Designing a minibinder against SirA

The starting design was a 74-residue minibinder that laid two helices against a mostly helical face of SirA, the sporulation inhibitor of replication protein from Alkalicoccobacillus. All structures and binding effects described here were computed rather than measured.

Target sequence: MRSYQLYLLEEDIVQRYYGQEIKLFNLFCERFQANLALKPLLTKQVEFITKPLPVKHLTKILSKEDHYLNSDQINISTFRMAHPPSESWIDVKLRDHYLLVTAFGKMEVETRLFERLKELDSHFFAVNVGQHRFGWLGPLKKAQAF

Starting binder: QLSKEDVFDIFVEQIKELRKVEKEMKKAKEEAEEDDDEDDESAPAFSKAAKEFREKLKEYAKINDALFEEVRNQ

Folding the sequences together gives this model.
Amino acid sequence: MRSYQLYLLEEDIVQRYYGQEIKLFNLFCERFQANLALKPLLTKQVEFITKPLPVKHLTKILSKEDHYLNSDQINISTFRMAHPPSESWIDVKLRDHYLLVTAFGKMEVETRLFERLKELDSHFFAVNVGQHRFGWLGPLKKAQAF
Amino acid sequence: QLSKEDVFDIFVEQIKELRKVEKEMKKAKEEAEEDDDEDDESAPAFSKAAKEFREKLKEYAKINDALFEEVRNQ
């Protein structure tokens, strides 16, 4: 079972910390693991550098079917996408400033989800606290030659 | 002008300082527990460190709220 938080970052934060993603990861880990005393302060810090999720657009994207995933909306904030032949699934819970993602089975379930999210916005940052893994969902838009 | 990345650097320093005080609290608590002293009262070192942690937490929350307002008003 694999667990992620996905944050949508402000453009200035993305540009400033490209190549320094460990700093972003450290803050998100601190918040995820925060005790009751630290949690309010760290929550505001995370919300300051992230954008509120675009719930209406995310709902449309997470409700789409494709060749691999069957999508189902469990409630207003929860989506399950499944690939029954491989017994694989991925759950997505919408919070105000991040997605809670739980995946089981083939890694293809994450790949499919992340491709959809990249189409909406390229500034999603994925964090897997337990495995100490983090990164952008895909290549950031390169600086264009003039 | 104050940018969001400037504020993020301040967060990093605040967390480092809070971790330092938190380590001092844990050390003082462990030292008090090693003593089989009587302690109907908390060890003075632990009480002092715990107060410092709470005061810094309150201070940083106030600083951050002011920073949030400053950036929002730009």

The binder's first helix supplied most of the contacts. Its F8 lay against the target's Y17, K23, L24, L27 and I49, and its K4 and R19 formed salt bridges with the target's E10 and E30. From the second helix, F53 and L57 covered the target's A37, L38 and L41. The binder's V7, F11, F68 and V71 gathered around the target's F48.

1. The first candidate changed D to V at position 9, where the aspartate only grazed the target's Y17. Carrying this mutation, the binder was predicted to bind more strongly than the starting design, and it became the running best. The valine made no lasting contact with the target, so the contacts did not explain the gain.

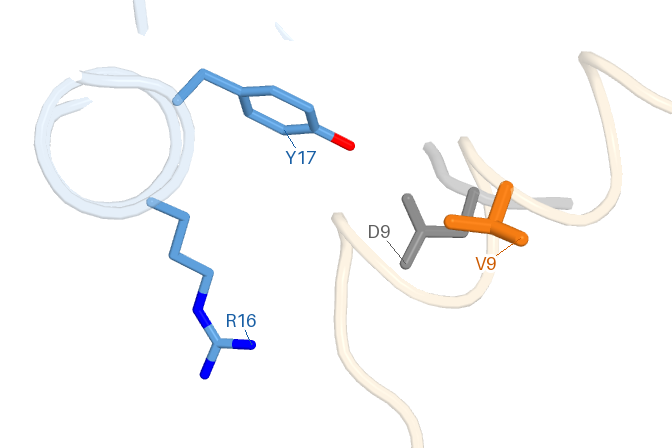
D to V at position 9 near the target's R16 and Y17, with the old side chain in gray, the new one in orange and target residues in blue. Throughout, dashed lines are the polar contacts of just the one model drawn; the description keeps to bonds found in a majority of the models.

2. This candidate changed F to V at position 53, whose ring rested on the target's A37 and L38. Set beside the running best, the variant bound more weakly in the prediction and was dropped. The valine had no steady partner, and the binder's E22 lost its hydrogen bond to the target's N35. A short side chain probably could not reach this hydrophobic patch.

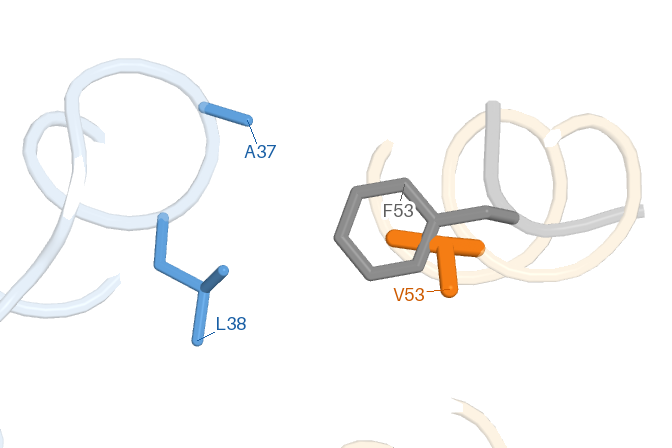
F to V at position 53, with the target's A37 and L38.

3. Three mutations came together: K to R at position 4, F to V at 53 and Y to E at 60. The lysine paired with the target's E10 and touched F48, the phenylalanine covered A37 and L38, and the tyrosine brushed L41. With the running best as the baseline, the set sharply lowered predicted affinity. The arginine added contacts with the target's D12 and I13 but formed no salt bridge, the valine again fell short, and the glutamate brushed L41. The loss exceeded that from the valine alone, suggesting that another mutation contributed.

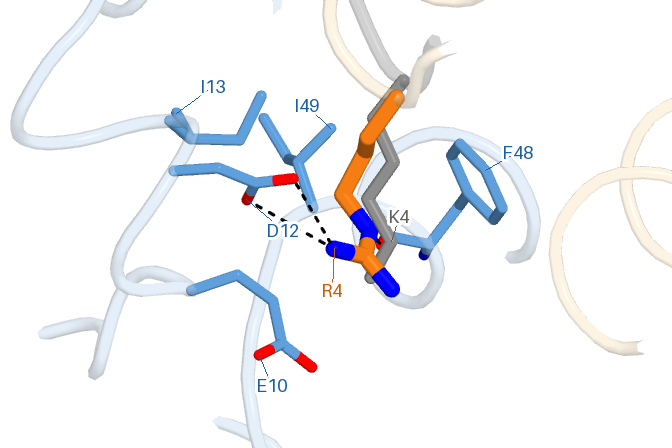
K to R at position 4, with the target's E10, D12, I13, F48 and I49.

4. Next came F to Y at position 11, where the ring sat among the target's L27, L41, L42 and Q45. Against the running best, this was predicted to leave a far poorer binder. The model could no longer place the binder with confidence, so no new contacts could be read. Plausibly, the leucine-lined site had neither room nor a hydrogen-bond partner for the added hydroxyl.

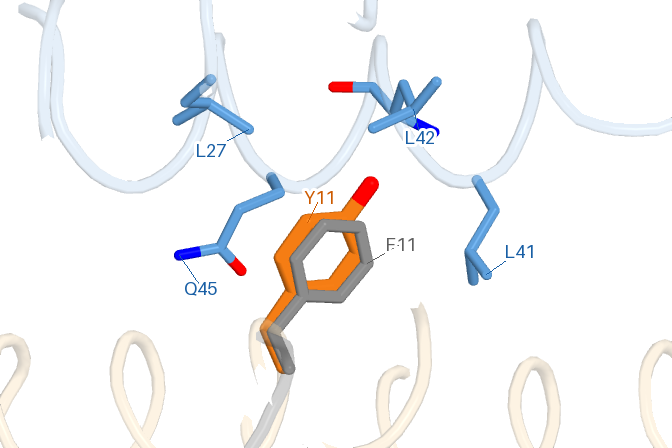
F to Y at position 11, with the target's L27, L41, L42 and Q45.

5. This candidate changed L to K at position 18, which lay against the target's L38. The computed verdict was strongly affinity-reducing. The lysine kept that contact and formed a salt bridge with the target's E30, but the binder's E22 lost its bond to N35 and its L57 shifted from the target's L41 to L38. The new ion pair probably did not repay the cost of putting a charge against a hydrophobic surface.

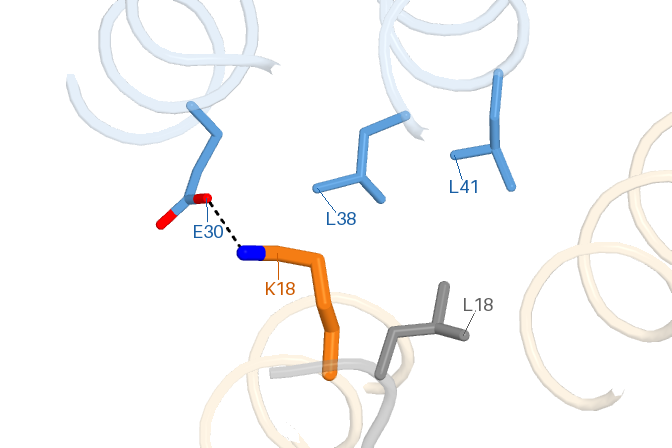
L to K at position 18, with the target's E30, L38 and L41.

6. Here V became Y at position 7, where the valine touched the target's F48. With tyrosine there, the binder was expected to be much weaker than the running best. The ring kept F48 and reached the target's I13, R16 and Y17, adding hydrogen bonds, yet the binder's K4 lost its hold on E10 and F48. The bulky ring probably displaced the start of the helix, a reminder that new contacts can come at a neighbor's expense.

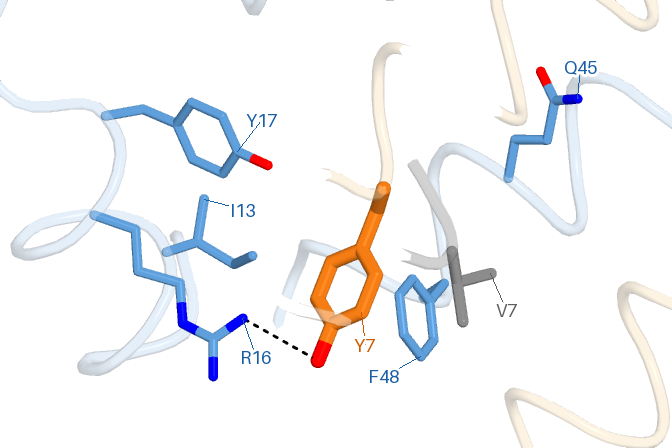
V to Y at position 7, with the target's I13, R16, Y17, Q45 and F48.

7. This candidate combined L to M at position 18, D to W at 65 and F to I at 68. The leucine touched the target's L38, the aspartate paired with K44, and the phenylalanine lay across K44, Q45 and F48. Compared with the running best, the variant was modelled as binding far more weakly. The methionine retained the target's L38, but the tryptophan found no steady partner and the isoleucine kept only F48. Uncovering the target's K44 may have mattered, though no mutation was isolated.

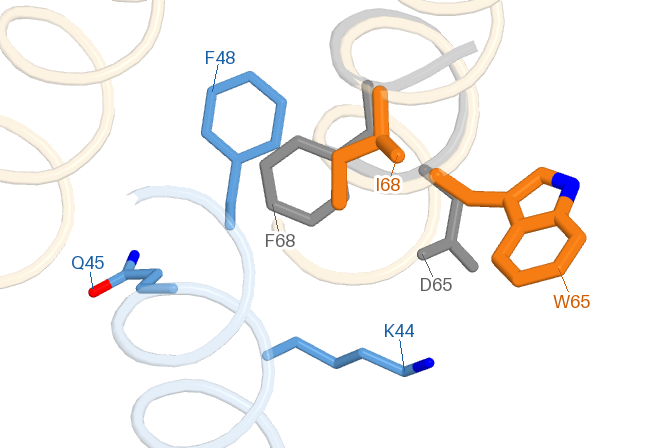
F to I at position 68 and D to W at 65, with the target's K44, Q45 and F48.

8. The next mutation was F to M at position 8, whose ring met the target's Y17, K23, L27 and Q45 in the running best. Relative to that baseline, it lowered predicted affinity. The methionine touched the target's Y17, L27 and I49 but not K23 or Q45. A flexible chain probably filled this broad site less well than a flat ring.

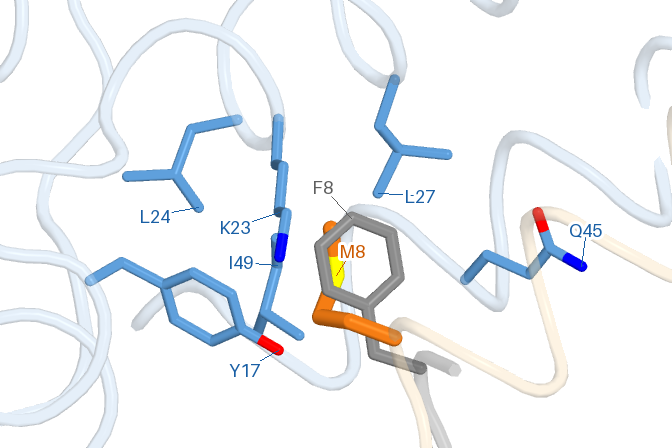
F to M at position 8, with the target's Y17, K23, L24, L27, Q45 and I49.

9. This candidate changed E to A at position 5, V to E at 9 and L to I at 57. The glutamate lay against the target's Y17 and paired with R16, the valine had no steady partner, and the leucine touched A37 and L41. Together they were predicted to make a better binder, and all three entered the running best. The binder's new E9 hydrogen-bonded to the target's Y17 and formed a salt bridge with K23, perhaps reaching where the shorter original aspartate could not. The binder's A5 bonded to the target's Y17 through its backbone, D6 took over the salt bridge with R16, and I57 settled on A37 and L38. The credit could not be divided among the mutations.

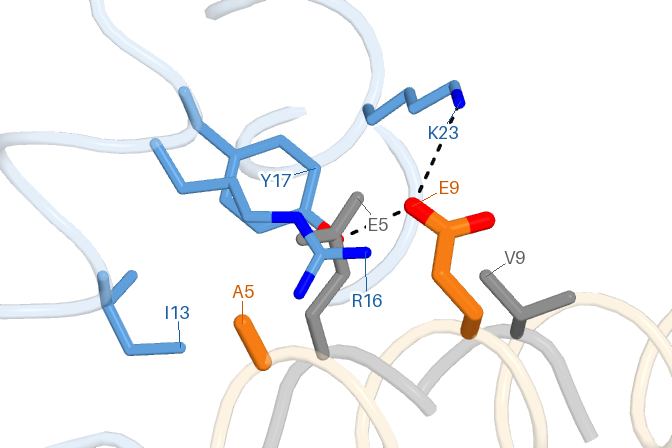
E to A at position 5 and V to E at 9, with the target's I13, R16, Y17 and K23.

10. K to R at position 4 was now tried alone. The lysine paired with the target's E10 and bonded to the backbone of F48. The mutation was computed to be roughly affinity-neutral and was not kept. The arginine preserved both interactions, which probably explained the tie, and its extra contacts with the target's D12 and I13 brought no evident benefit. This shifted suspicion in candidate 3 toward the glutamate at 60, although the background differed.

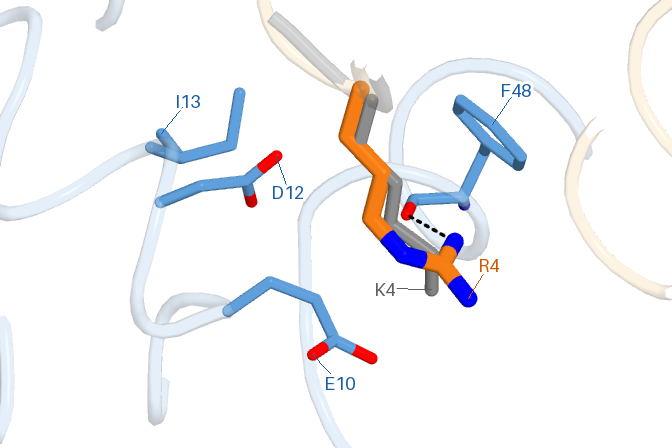
K to R at position 4, with the target's E10, D12, I13 and F48.

11. This candidate joined F to L at position 8, Q to P at 14 and I to M at 57. The phenylalanine filled its site by the target's Y17 and L27, the glutamine hydrogen-bonded to Q45, and the isoleucine touched A37 and L38. Carrying all three, the binder was predicted to be far weaker than the running best. The leucine kept only the target's Y17 and L27, the proline lost the bond to Q45, and the methionine moved to L41. An underfilled site and a proline within a helix were both plausible causes.

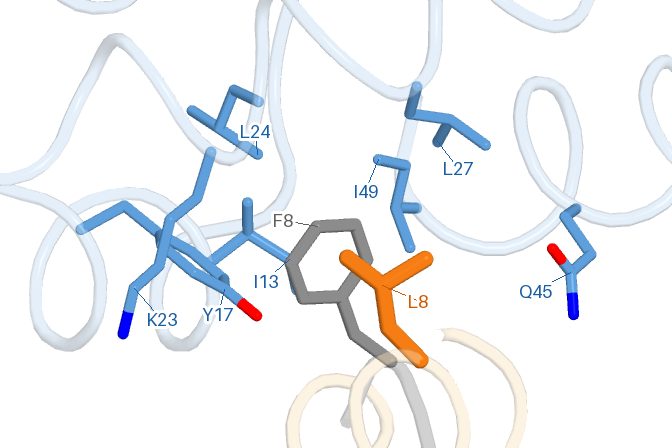
F to L at position 8, with the target's I13, Y17, K23, L24, L27, Q45 and I49.

12. Here R became K at position 19, where the arginine formed a salt bridge with the target's E30. The variant and the running best bound about equally in the prediction, so the arginine stayed. The lysine made the same salt bridge and lay against E30, apparently an adequate substitute.

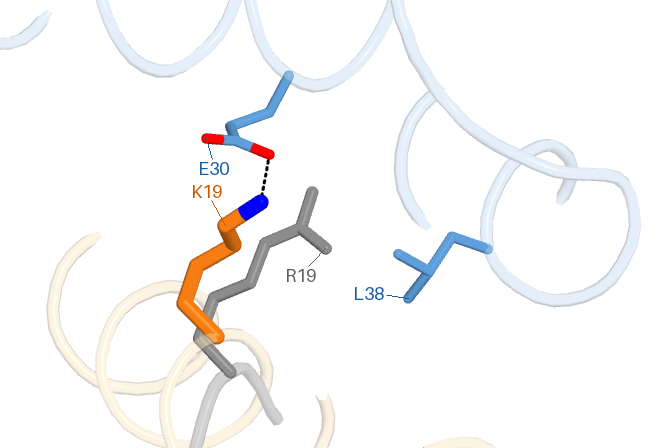
R to K at position 19, with the target's E30 and L38.

13. This candidate changed A to G at position 5, I to V at 15 and R to I at 19. The alanine touched the target's R16 and bonded to Y17, I15 lay on E30 and L42, and the arginine paired with E30. The set left predicted affinity near that of the running best and was not adopted. The glycine kept the backbone bond to the target's Y17, while the valine and the new isoleucine both touched E30. The salt bridge at 19 therefore looked dispensable, unless other changes masked its loss.

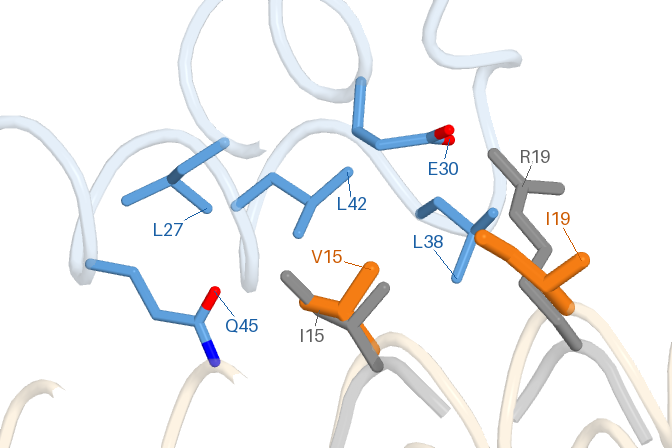
I to V at position 15 and R to I at 19, with the target's L27, E30, L38, L42 and Q45.

14. Next were K to I at position 4, F to M at 11 and R to K at 19. The lysine engaged the target's E10 and F48, the phenylalanine touched Q45 and F48, and the arginine paired with E30. Against the running best, the binder was predicted to be essentially unchanged, and nothing was carried forward. The isoleucine traded the salt bridge for packing on the target's E10, I13, F48 and I49, the methionine kept Q45, and K19 paired with E30. Nonpolar packing may have replaced the ion pair at 4, and methionine at 11 preserved the hydrophobic character there.

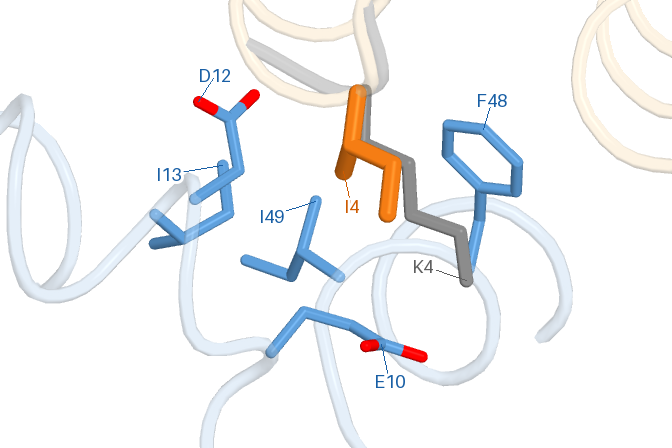
K to I at position 4, with the target's E10, D12, I13, F48 and I49.

15. This candidate changed F to Y at position 53, where the ring now touched the target's L38. The computed effect was about affinity-neutral, and the phenylalanine stayed. The tyrosine exchanged that packing for a hydrogen bond to the target's N35. Unlike valine, it was apparently long enough to reach a partner.

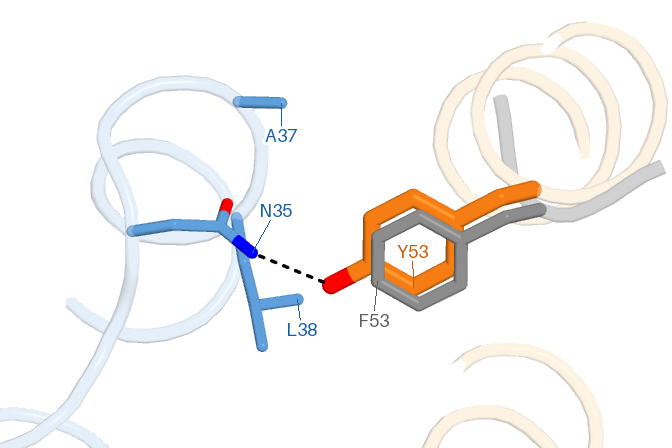
F to Y at position 53, with the target's N35, A37 and L38.

16. This candidate combined F to D at position 11, L to F at 18 and Y to F at 60. The phenylalanine touched the target's Q45 and F48, the leucine grazed L38 and L41, and the tyrosine rested on L41. With these mutations, the binder was expected to be much weaker than the running best. Both new rings packed on target leucines, but the aspartate lost F48, and the binder's Q14 lost its bond to Q45. A charge in the hydrophobic site at 11 was the likeliest cause, though it was not tested alone.

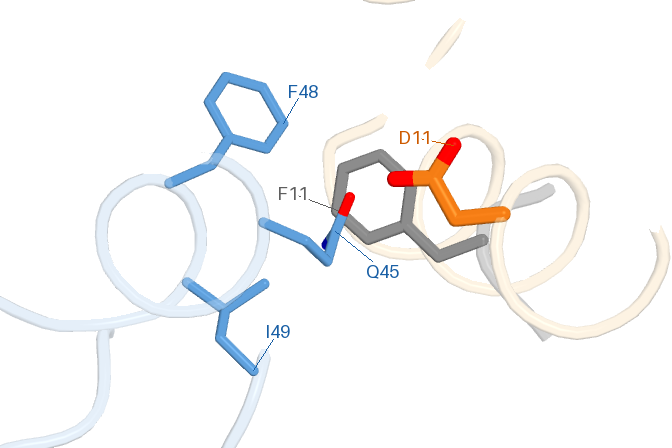
F to D at position 11, with the target's Q45, F48 and I49.

17. Here the mutations were R to Y at position 19, E to H at 22 and I to A at 57. The old residues met the target's E30, N35, and A37 with L38, respectively. Next to the running best, the variant bound more weakly in the prediction. Neither tyrosine nor histidine held a steady contact, and the alanine only skimmed the target's A37, L38 and L41. The combined loss of packing and polar contacts probably accounted for the decline.

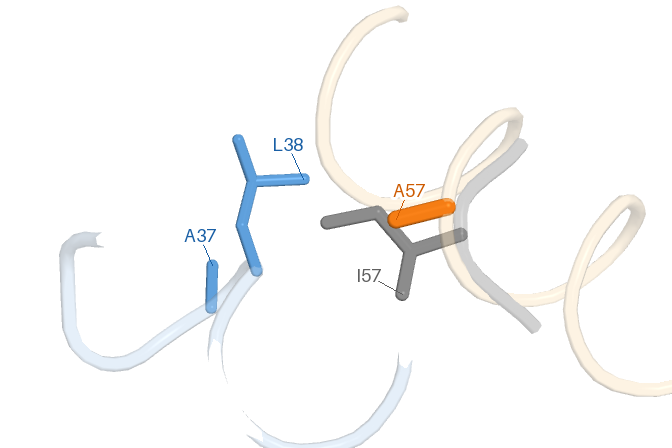
I to A at position 57, with the target's A37 and L38.

18. This candidate changed R to L at position 19, A to V at 61 and F to M at 68. The arginine paired with the target's E30, the alanine brushed L41, and the phenylalanine covered K44 and F48. Predicted affinity stayed around the baseline of the running best, which was retained. The leucine lay on the target's E30, the valine reached L41 as the binder's Y60 left it, and the methionine kept K44 and F48. These looked like roughly even exchanges.

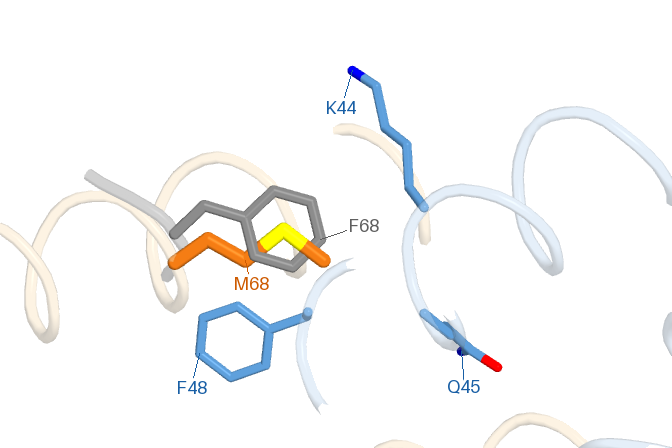
F to M at position 68, with the target's K44, Q45 and F48.

The overall best was candidate 9, which had a confidently modelled interface and was predicted to bind far better than the start. It carried E to A at position 5, D to E at 9 (by way of V) and L to I at 57.

Final binder: QLSKADVFEIFVEQIKELRKVEKEMKKAKEEAEEDDDEDDESAPAFSKAAKEFREKIKEYAKINDALFEEVRNQ

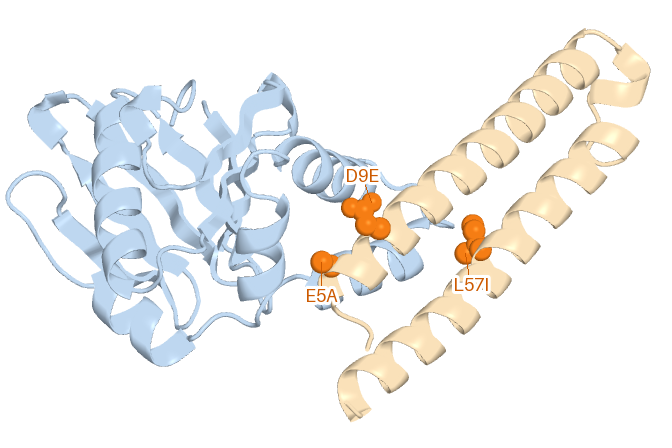
The whole final complex, with the target in pale blue, the binder in pale orange and the side chains that differ from the start as orange spheres.

Overall, the predictions favored a hydrophobic center fitted closely to SirA. On the binder, that meant phenylalanine at 8 beside the target's Y17 and L27, compact valine at 7 against F48, and phenylalanine or perhaps methionine at 11. Toward the target's A37, L38 and L41, they favored leucine at 18, an aromatic ring at 53 and isoleucine or leucine at 57. Phenylalanine, or perhaps methionine, suited position 68 over the target's K44 and F48.

Around that center, the favored design had alanine at binder position 5 and glutamate at 9, facing the target's Y17 and K23. It also kept the binder's Q14, E22 and D65 opposite the target's Q45, N35 and K44, though none was tested alone. Binder positions 4 and 19 appeared to accept either a positive or an aliphatic side chain. The predictions argued against a bulky ring at 7, a smaller side chain at 8 or 53, a hydroxyl at 11 and a positive charge at 18, and less certainly against a negative charge at 11 or 60 and a proline at 14.